The target is a bacterial 5-formyltetrahydrofolate cyclo-ligase: MDEMTDKREIRKRIMTIRNAMPTEAIAAKSREIVRRLMELREIREASTLMVFLNFGSEVVTDGLIEWGWAAGNRIVVPLCHPESREMTPCLIDSFNELETGHYGIREPKADQPRVVTPGEIDAVLVPAVAFDRRGYRVGYGGGYYDRFLPKAPRAARIGAVFACQIVPEVPTGLYDAKAQRIVTEEGIIVPADERRLPV

The starting binder is a nanobody, numbered sequentially rather than by an antibody scheme: QVQLVESGGGLVQAGGTLKLSCAASGSTFNIIHMAWYRQAPGKQRELVASINSEGIIKYADSVKGRFTISKDNAENTLYLRMNSLKPEDTAVYYCKAAVLLDRSAAEYWGQGTQVTVSS

Computed backbone of the complex, before any changes:
Amino acid sequence: MDEMTDKREIRKRIMTIRNAMPTEAIAAKSREIVRRLMELREIREASTLMVFLNFGSEVVTDGLIEWGWAAGNRIVVPLCHPESREMTPCLIDSFNELETGHYGIREPKADQPRVVTPGEIDAVLVPAVAFDRRGYRVGYGGGYYDRFLPKAPRAARIGAVFACQIVPEVPTGLYDAKAQRIVTEEGIIVPADERRLPV
Amino acid sequence: QVQLVESGGGLVQAGGTLKLSCAASGSTFNIIHMAWYRQAPGKQRELVASINSEGIIKYADSVKGRFTISKDNAENTLYLRMNSLKPEDTAVYYCKAAVLLDRSAAEYWGQGTQVTVSS
Repeated sequence: MDEMTDKREIRKRIMTIRNAMPTEAIAAKSREIVRRLMELREIREASTLMVFLNFGSEVVTDGLIEWGWAAGNRIVVPLCHPESREMTPCLIDSFNELETGHYGIREPKADQPRVVTPGEIDAVLVPAVAFDRRGYRVGYGGGYYDRFLPKAPRAARIGAVFACQIVPEVPTGLYDAKAQRIVTEEGIIVPADERRLPV
Repeated sequence: QVQLVESGGGLVQAGGTLKLSCAASGSTFNIIHMAWYRQAPGKQRELVASINSEGIIKYADSVKGRFTISKDNAENTLYLRMNSLKPEDTAVYYCKAAVLLDRSAAEYWGQGTQVTVSS
């Protein structure tokens, strides 16, 4: 079974589980994830933080965004370009700078986006369908983060998913980028090669 | 990629019934919206009925009470049951799916199926 078939099976299984979660459970688990994110050193020390705008049954990120503004962080959200499958990181200072598309997806208003250079980003919150404990992910199949993350090489890559989205093993290619932290409502996963302690 | 294949069209007398099917294949796990559209000769394509991932259904006023949209999630198939068909329902009927690709939706269309209602 090839890599594409394995990822498709993981996506189907995990999305069925996540989409079955009640709204109240999503909200409660998201609050716990946000609480853990606010305690994470890579988040607390970030001046410029890139955060995804949740959709559907995803982790709700609004609380992290509001905390970041209150803490004086620059909050950056993705503006997607479907033709190229690229993301432009855009600074926002309020939710009023967003527009809601036909399908309920929020994004920065495209007429005058406040573009941030990817190299300025200190941490990126990475969405996924699944992560394994090594830090590898199965995305939604658009390749947006796979194209974006190499442009922000110094940014800490932090996965934010529910515990039900953690799988034993993700099919990987040689050059797949991995998360350095994965935060769930049950705890923080630190992949083995990211567990460097002070010497 | 999602592929959509419509079937079930044909010729029917006024007052008759047809059931359209739209089979979705490929990366269907993240379909967030599906819809039927129709386009009569010389007219713009118009929404007939839609269903989102929460099961919220919308109908065009011209078909309310006569048409029923439904989705079989296990088979990834969208249906349109059309009752009490009228000559003005004659059109090519298209299936559309919106797929969430990370932070944006991509739209996919079927090839269409012809419905012809004779008076």

Every structure and every effect on binding described here is computed, not measured.

## Mutant 1: E107H

E107H is a large predicted loss for binding. In the starting design, CDR3 residue E107 lies against target Y103 and hydrogen-bonds to it. With histidine there, the nanobody cannot be placed reliably, perhaps because an imidazole cannot reproduce the carboxylate's reach and geometry. The starting sequence remains the working design.

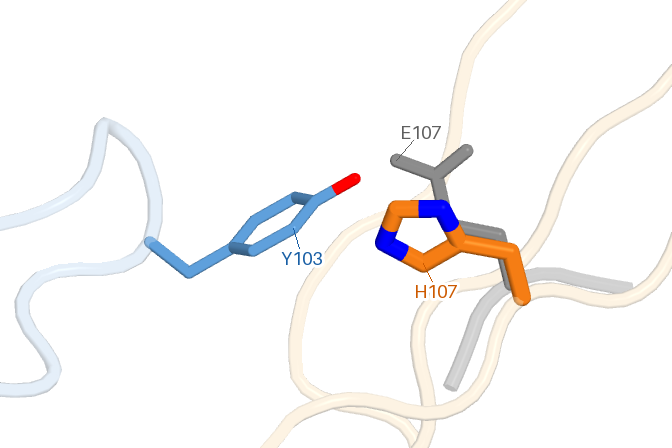
E107H beside target Y103, with the old side chain in gray, the new one in orange and the target in blue. In every panel, a dashed line is a polar contact in that particular model; the description keeps to bonds found in a majority of the models.

## Mutant 2: I56T

I56T is predicted to be neutral for binding. This CDR2 position makes no lasting contact with the target as either isoleucine or threonine, so the added polarity probably has little to act on. The swap is not kept.

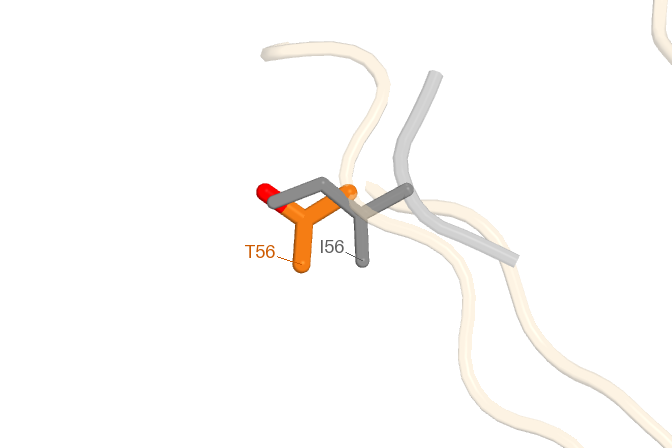
I56T, with no target residue near enough to draw.

## Mutant 3: I32F

The model's output for I32F is severely impaired binding to the target. I32, in CDR1, rests against target F55 and Y103, whereas the mutant has no convincing binding mode. A rigid phenyl ring may fit poorly against aromatics that accommodate a compact, branched side chain.

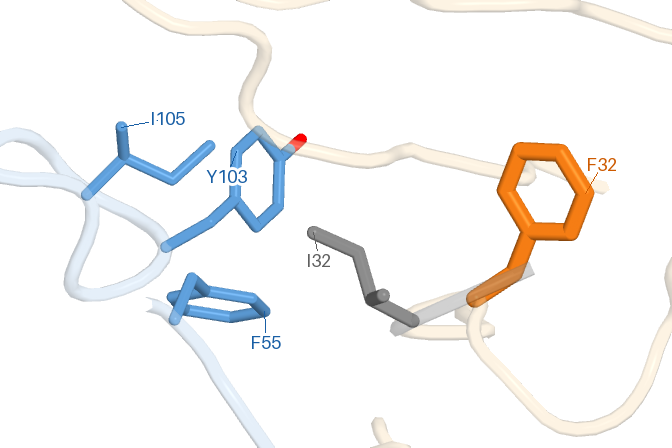
I32F laid onto the working design's pose, with target F55, Y103 and I105.

## Mutant 4: R103Y

R103Y shows a large loss in computed affinity. CDR3 residue R103 runs along target F52, P78, C80 and P127, hydrogen-bonds to the backbone of target L53 and forms a salt bridge with target E58. The mutant's position is uncertain. Tyrosine gives up the charge while putting stiff bulk where a flexible chain lay, which may be the damaging combination.

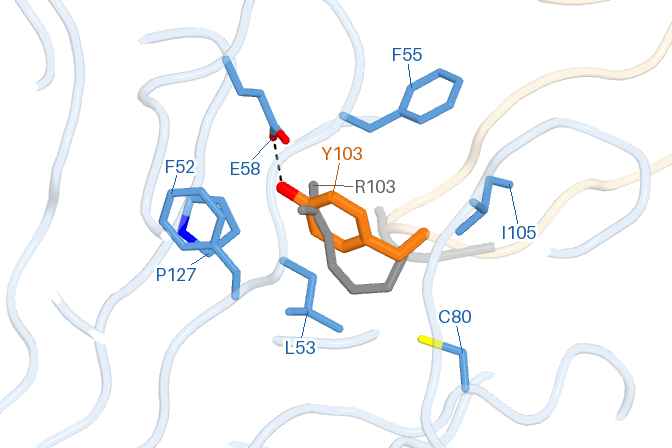
R103Y among target F52, L53, F55, E58, C80, I105 and P127.

## Mutant 5: F29L, A98F, E107D

With F29L, A98F and E107D together, predicted binding gets much worse. F29, in CDR1, sits against target R11, M15 and Y140, while A98 and E107 in CDR3 both touch target Y103. No dependable complex emerges. The lost ring, the added bulk and the shortened acid could each contribute, and this mutant cannot separate them.

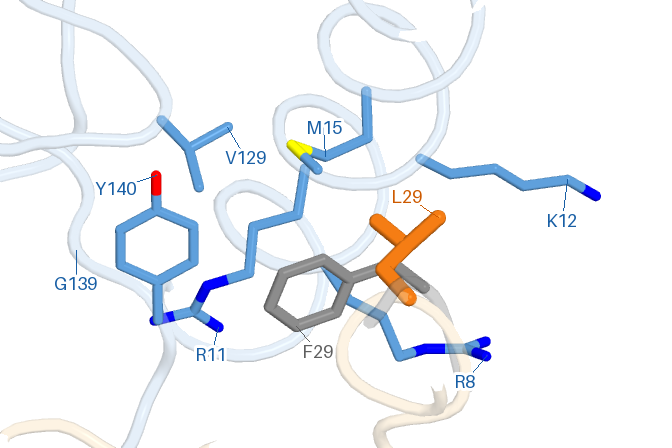
F29L laid onto the working design's pose, near target R11, M15 and Y140.

## Mutant 6: F29N, L101F, D102S

The combination of F29N, L101F and D102S is a heavy loss for modelled binding. Besides removing the ring at 29, it enlarges CDR3 residue L101, which lies on target G142, and shortens D102, which contacts target Y140 and Y144 and hydrogen-bonds to the latter's backbone. The resulting pose is too uncertain to say which change matters.

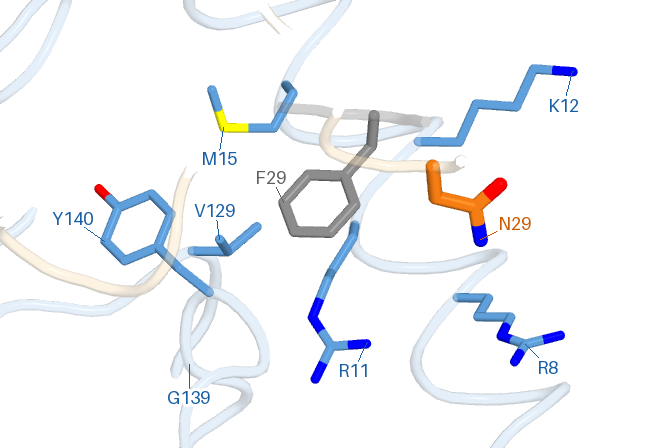
F29N, with target residues including R11, M15 and Y140.

## Mutant 7: F29Y, V99T, S104A

Together, F29Y, V99T and S104A are neutral for predicted binding. Y29 keeps target R11 and M15 and trades Y140 for K12, so a similar ring seems acceptable. In CDR3, position 99 stays clear of the target, while A104 gives up serine's hydrogen bond to target Y144 and only grazes target P82, I105 and Y144. Small effects could be cancelling, and none of the swaps is kept.

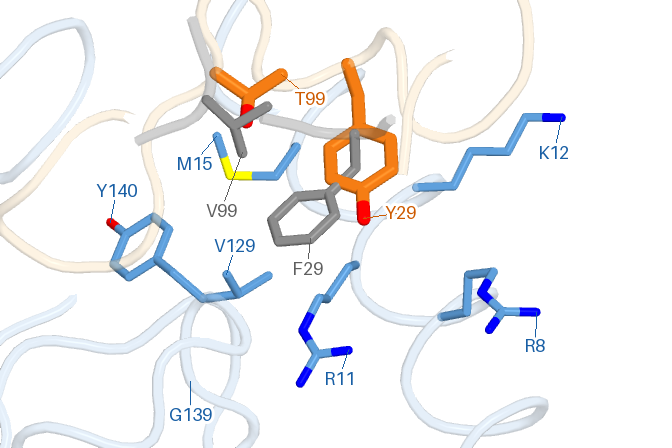
F29Y and V99T, with target residues including R11, K12, M15 and Y140.

## Mutant 8: F29L

For F29L alone, the model returns greatly impaired binding. The packing of F29 on target R11, M15 and Y140 gives way to no well-defined complex, so this swap could by itself account for mutant 5. Hydrophobicity is apparently not enough. A flat aromatic face probably suits the long arginine and methionine side chains better than branched leucine does.

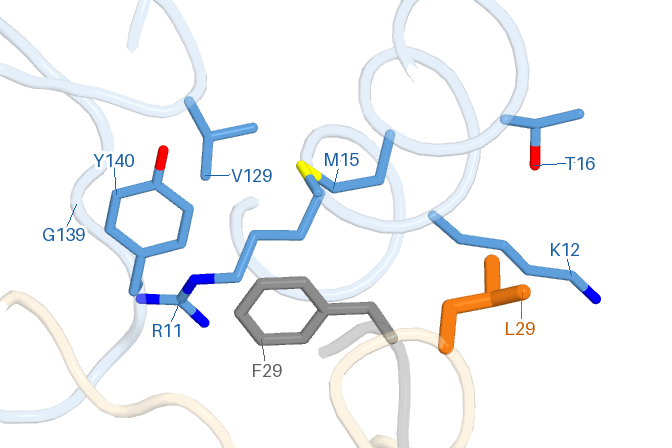
F29L, with target residues including R11, K12, M15 and Y140.

## Mutant 9: V99I

V99I shows essentially no change in computed affinity. Although its CDR3 neighbours touch the target, neither valine nor isoleucine at 99 does so consistently. The extra carbon seems to find nothing to pack against, and valine stays.

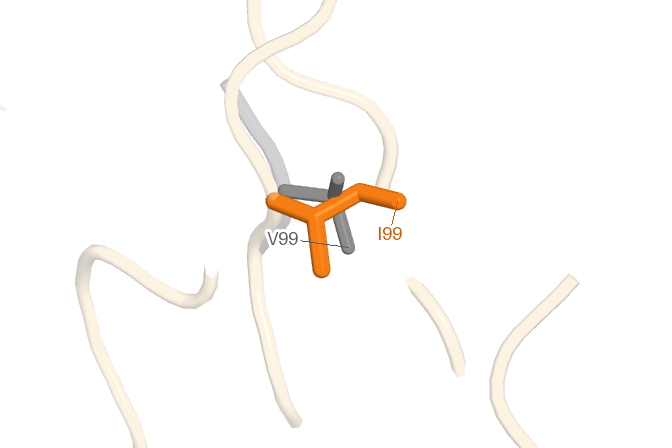
V99I, with no target residue within drawing range.

## Mutant 10: L101N, D102N, R103L

When it comes to L101N, D102N and R103L, predicted binding gets far worse. This stretch of CDR3 normally covers target G142, Y140 and Y144 and supplies the salt bridge to target E58. The swaps make 101 polar and remove the charges at 102 and 103, and the nanobody no longer settles into a clear orientation. No single swap can take the blame.

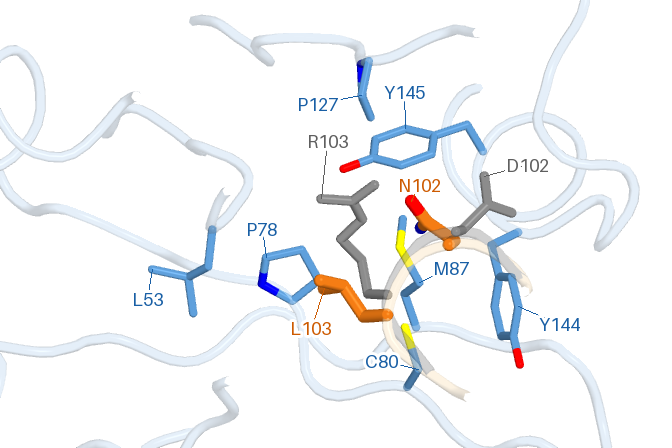
R103L and D102N, with target residues including C80, P127, Y144 and Y145.

## Mutant 11: S104G

S104G is a predicted loss for binding. The hydrogen bond to target Y144 goes, G104 merely brushes target C80, I105 and Y144, and binder D102 comes off target Y140. Alanine also lacks the hydroxyl yet is tolerated in mutant 7, albeit alongside other swaps, so the likelier cause is that glycine loosens this part of the loop.

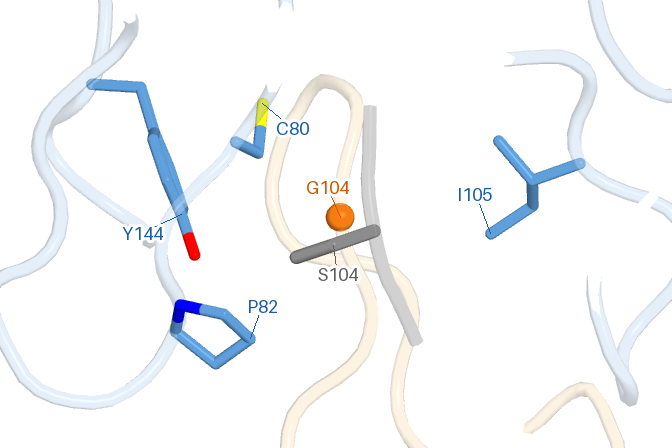
S104G beside target C80, P82, I105 and Y144.

## Mutant 12: F29Q

F29Q is unfavorable for modelled binding. Q29 keeps target M15 and reaches K12, but lets go of R11 and Y140. Binder R103 picks up target Y145, which does not make up the difference. This again suggests a preference for a ring at 29, though the contacts do not explain why glutamine costs less than leucine.

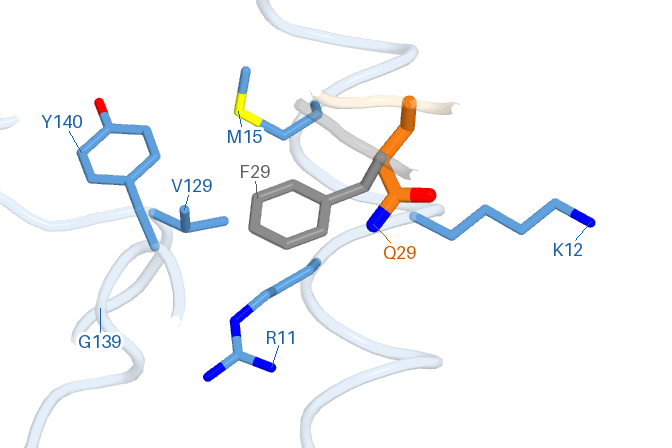
F29Q, with target residues including R11, K12, M15 and Y140.

## Mutant 13: G26W

The prediction for G26W is impaired binding to the target. G26, in CDR1, only skims target R8, and tryptophan finds no stable partner. Over in CDR3, R103 gains packing on target Y145 and S104 on target Y144, while L101 leaves target G142. These shifts offer no clear explanation; CDR1 may simply need glycine's backbone freedom.

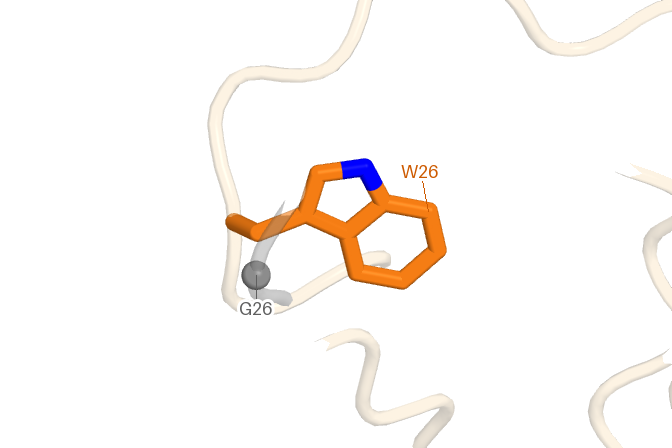
G26W, with no target residue close enough to show.

## Mutant 14: S53F

S53F brings a gain in computed affinity. Serine at this CDR2 position has no persistent contact, whereas phenylalanine reaches target F55 and G56. An aromatic side chain next to a glycine's exposed backbone makes a good landing place for a ring, and the added packing appears to outweigh binder L101 slipping off target G142. S53F enters the working design.

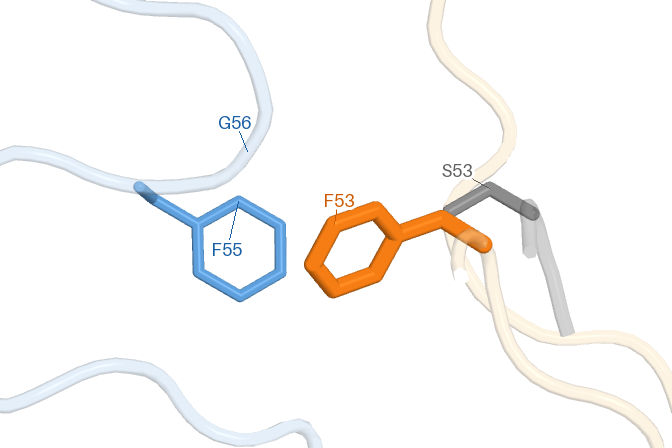
S53F with target F55 and G56.

## Mutant 15: L100F

With L100F added to S53F, predicted binding gets better. L100, in CDR3, touches target F55 and I105; phenylalanine keeps both and extends to target Y140. The broader side chain probably fills this hydrophobic patch more completely, enough to offset the loss of binder D102's hydrogen bond to the target Y144 backbone. L100F is carried forward.

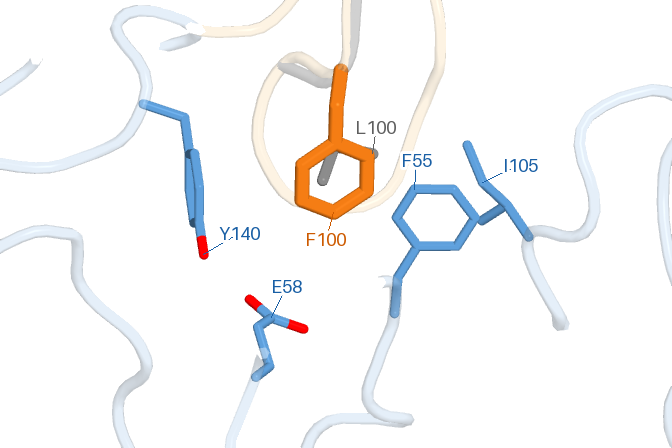
L100F among target F55, E58, I105 and Y140.

## Mutant 16: I32W

I32W is a loss for predicted binding. Tryptophan stays on target F55 but exchanges Y103 for M15 and G56, while binder F53 loses its own contact with target F55. The indole seems to compete with F53 for the same surface. Since I32F is damaging even without F53, large rings probably fit poorly here in general.

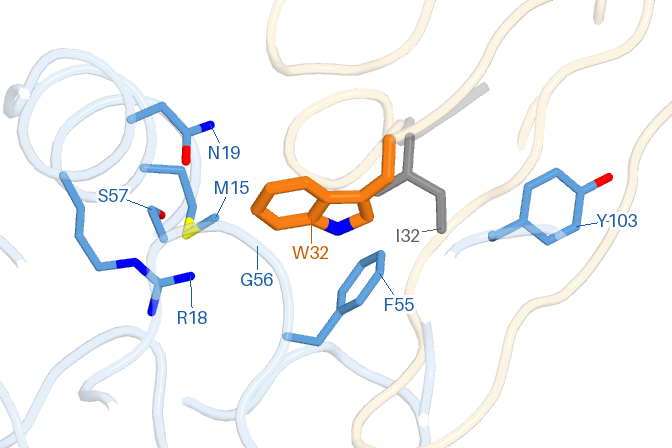
I32W, with target residues including M15, F55, G56 and Y103.

## Mutant 17: L101R

For L101R, the model gives essentially unaltered binding. Leucine's contact with target G142, which comes and goes between models, is present in the working design. Arginine loses it and brings a positive charge close to target R85. That this costs so little suggests a forgiving position, but leucine is retained.

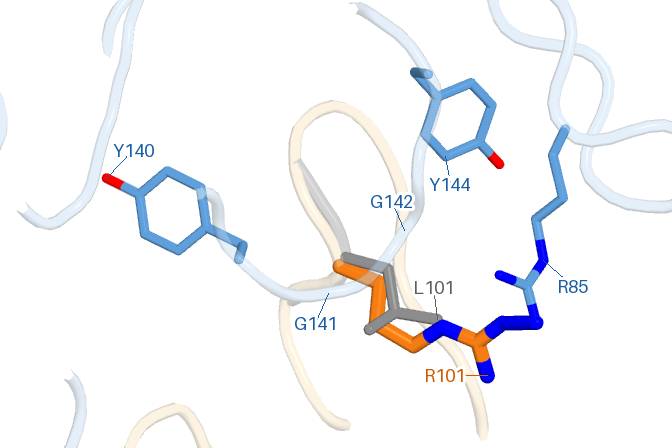
L101R near target R85, Y140, G141, G142 and Y144.

## Mutant 18: H33Y, I56T, R103G

The mutant carrying H33Y, I56T and R103G shows a gain in predicted affinity. In CDR1, Y33 keeps histidine's contact with target Y103 and adds packing and a hydrogen bond to target H102. T56 remains off the interface. G103 gives up arginine's extensive packing, its hydrogen bond to target L53 and its salt bridge to target E58, leaving only glancing contact with target C80 and I105.

Elsewhere, binder F100 gains target E58 and binder L101 gains target Y140 and Y144, while binder I32 loses target Y103. Glycine may let CDR3 settle closer, which a bulky tyrosine at 103 would not, or Y33 may be paying for the missing arginine. I56T alone is neutral in mutant 2, but the other swaps are never separated. All three are kept.

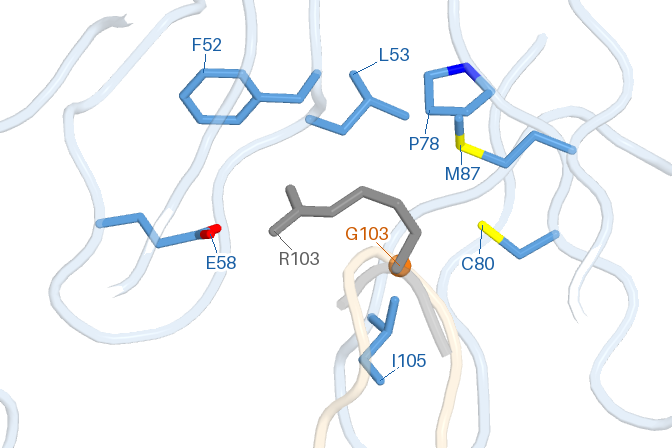
R103G, with target residues including L53, E58, C80 and I105.

## The final design

The best design overall carries H33Y, S53F, I56T, L100F and R103G. It has a confidently modelled interface and is predicted to bind far better than the starting nanobody.

Its sequence is: QVQLVESGGGLVQAGGTLKLSCAASGSTFNIIYMAWYRQAPGKQRELVASINFEGTIKYADSVKGRFTISKDNAENTLYLRMNSLKPEDTAVYYCKAAVFLDGSAAEYWGQGTQVTVSS

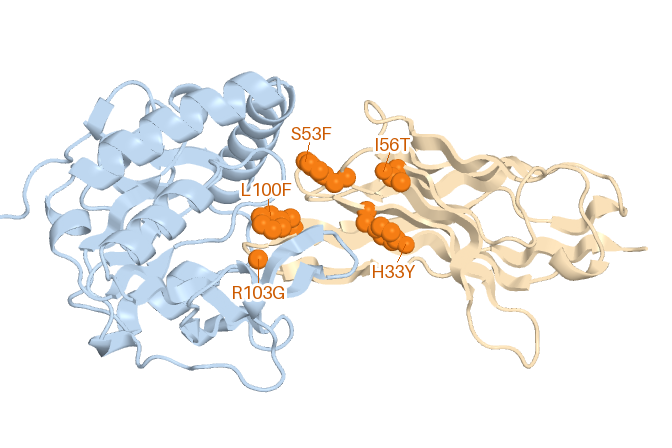
The whole final complex, with the target in pale blue, the binder in pale orange and the side chains that differ from the start as orange spheres.

## What this target wants

The predictions favor aromatic side chains laid against a target surface that is itself rich in rings. The clearest gains come from phenylalanine at binder 53 and 100, both meeting target F55, with F100 also spanning target I105 and Y140. Binder 29 wants a ring against target R11 and M15, either phenylalanine or, apparently, tyrosine.

Target Y103 is held by packing from binder Y33, A98 and A105 and by hydrogen bonds from binder K96 and E107, with Y33 also reaching target H102. Binder L101 and D102 cover target Y140 and Y144, and binder S104 hydrogen-bonds to the latter. K96 and A105 are never varied, so their importance rests on contacts alone. Arginine at binder 103, for all its contacts, can give way to glycine, at least alongside the other final swaps.

Conservative swaps at binder 56 and 99 make little predicted difference, as does arginine at 101. The changes to avoid in the binder, according to the predictions, are a non-aromatic residue at 29, large rings at 32, tryptophan at 26, tyrosine at 103, glycine at 104 and histidine at 107. A new ring seems to pay where it extends the packing while leaving the main neighbouring contacts in place.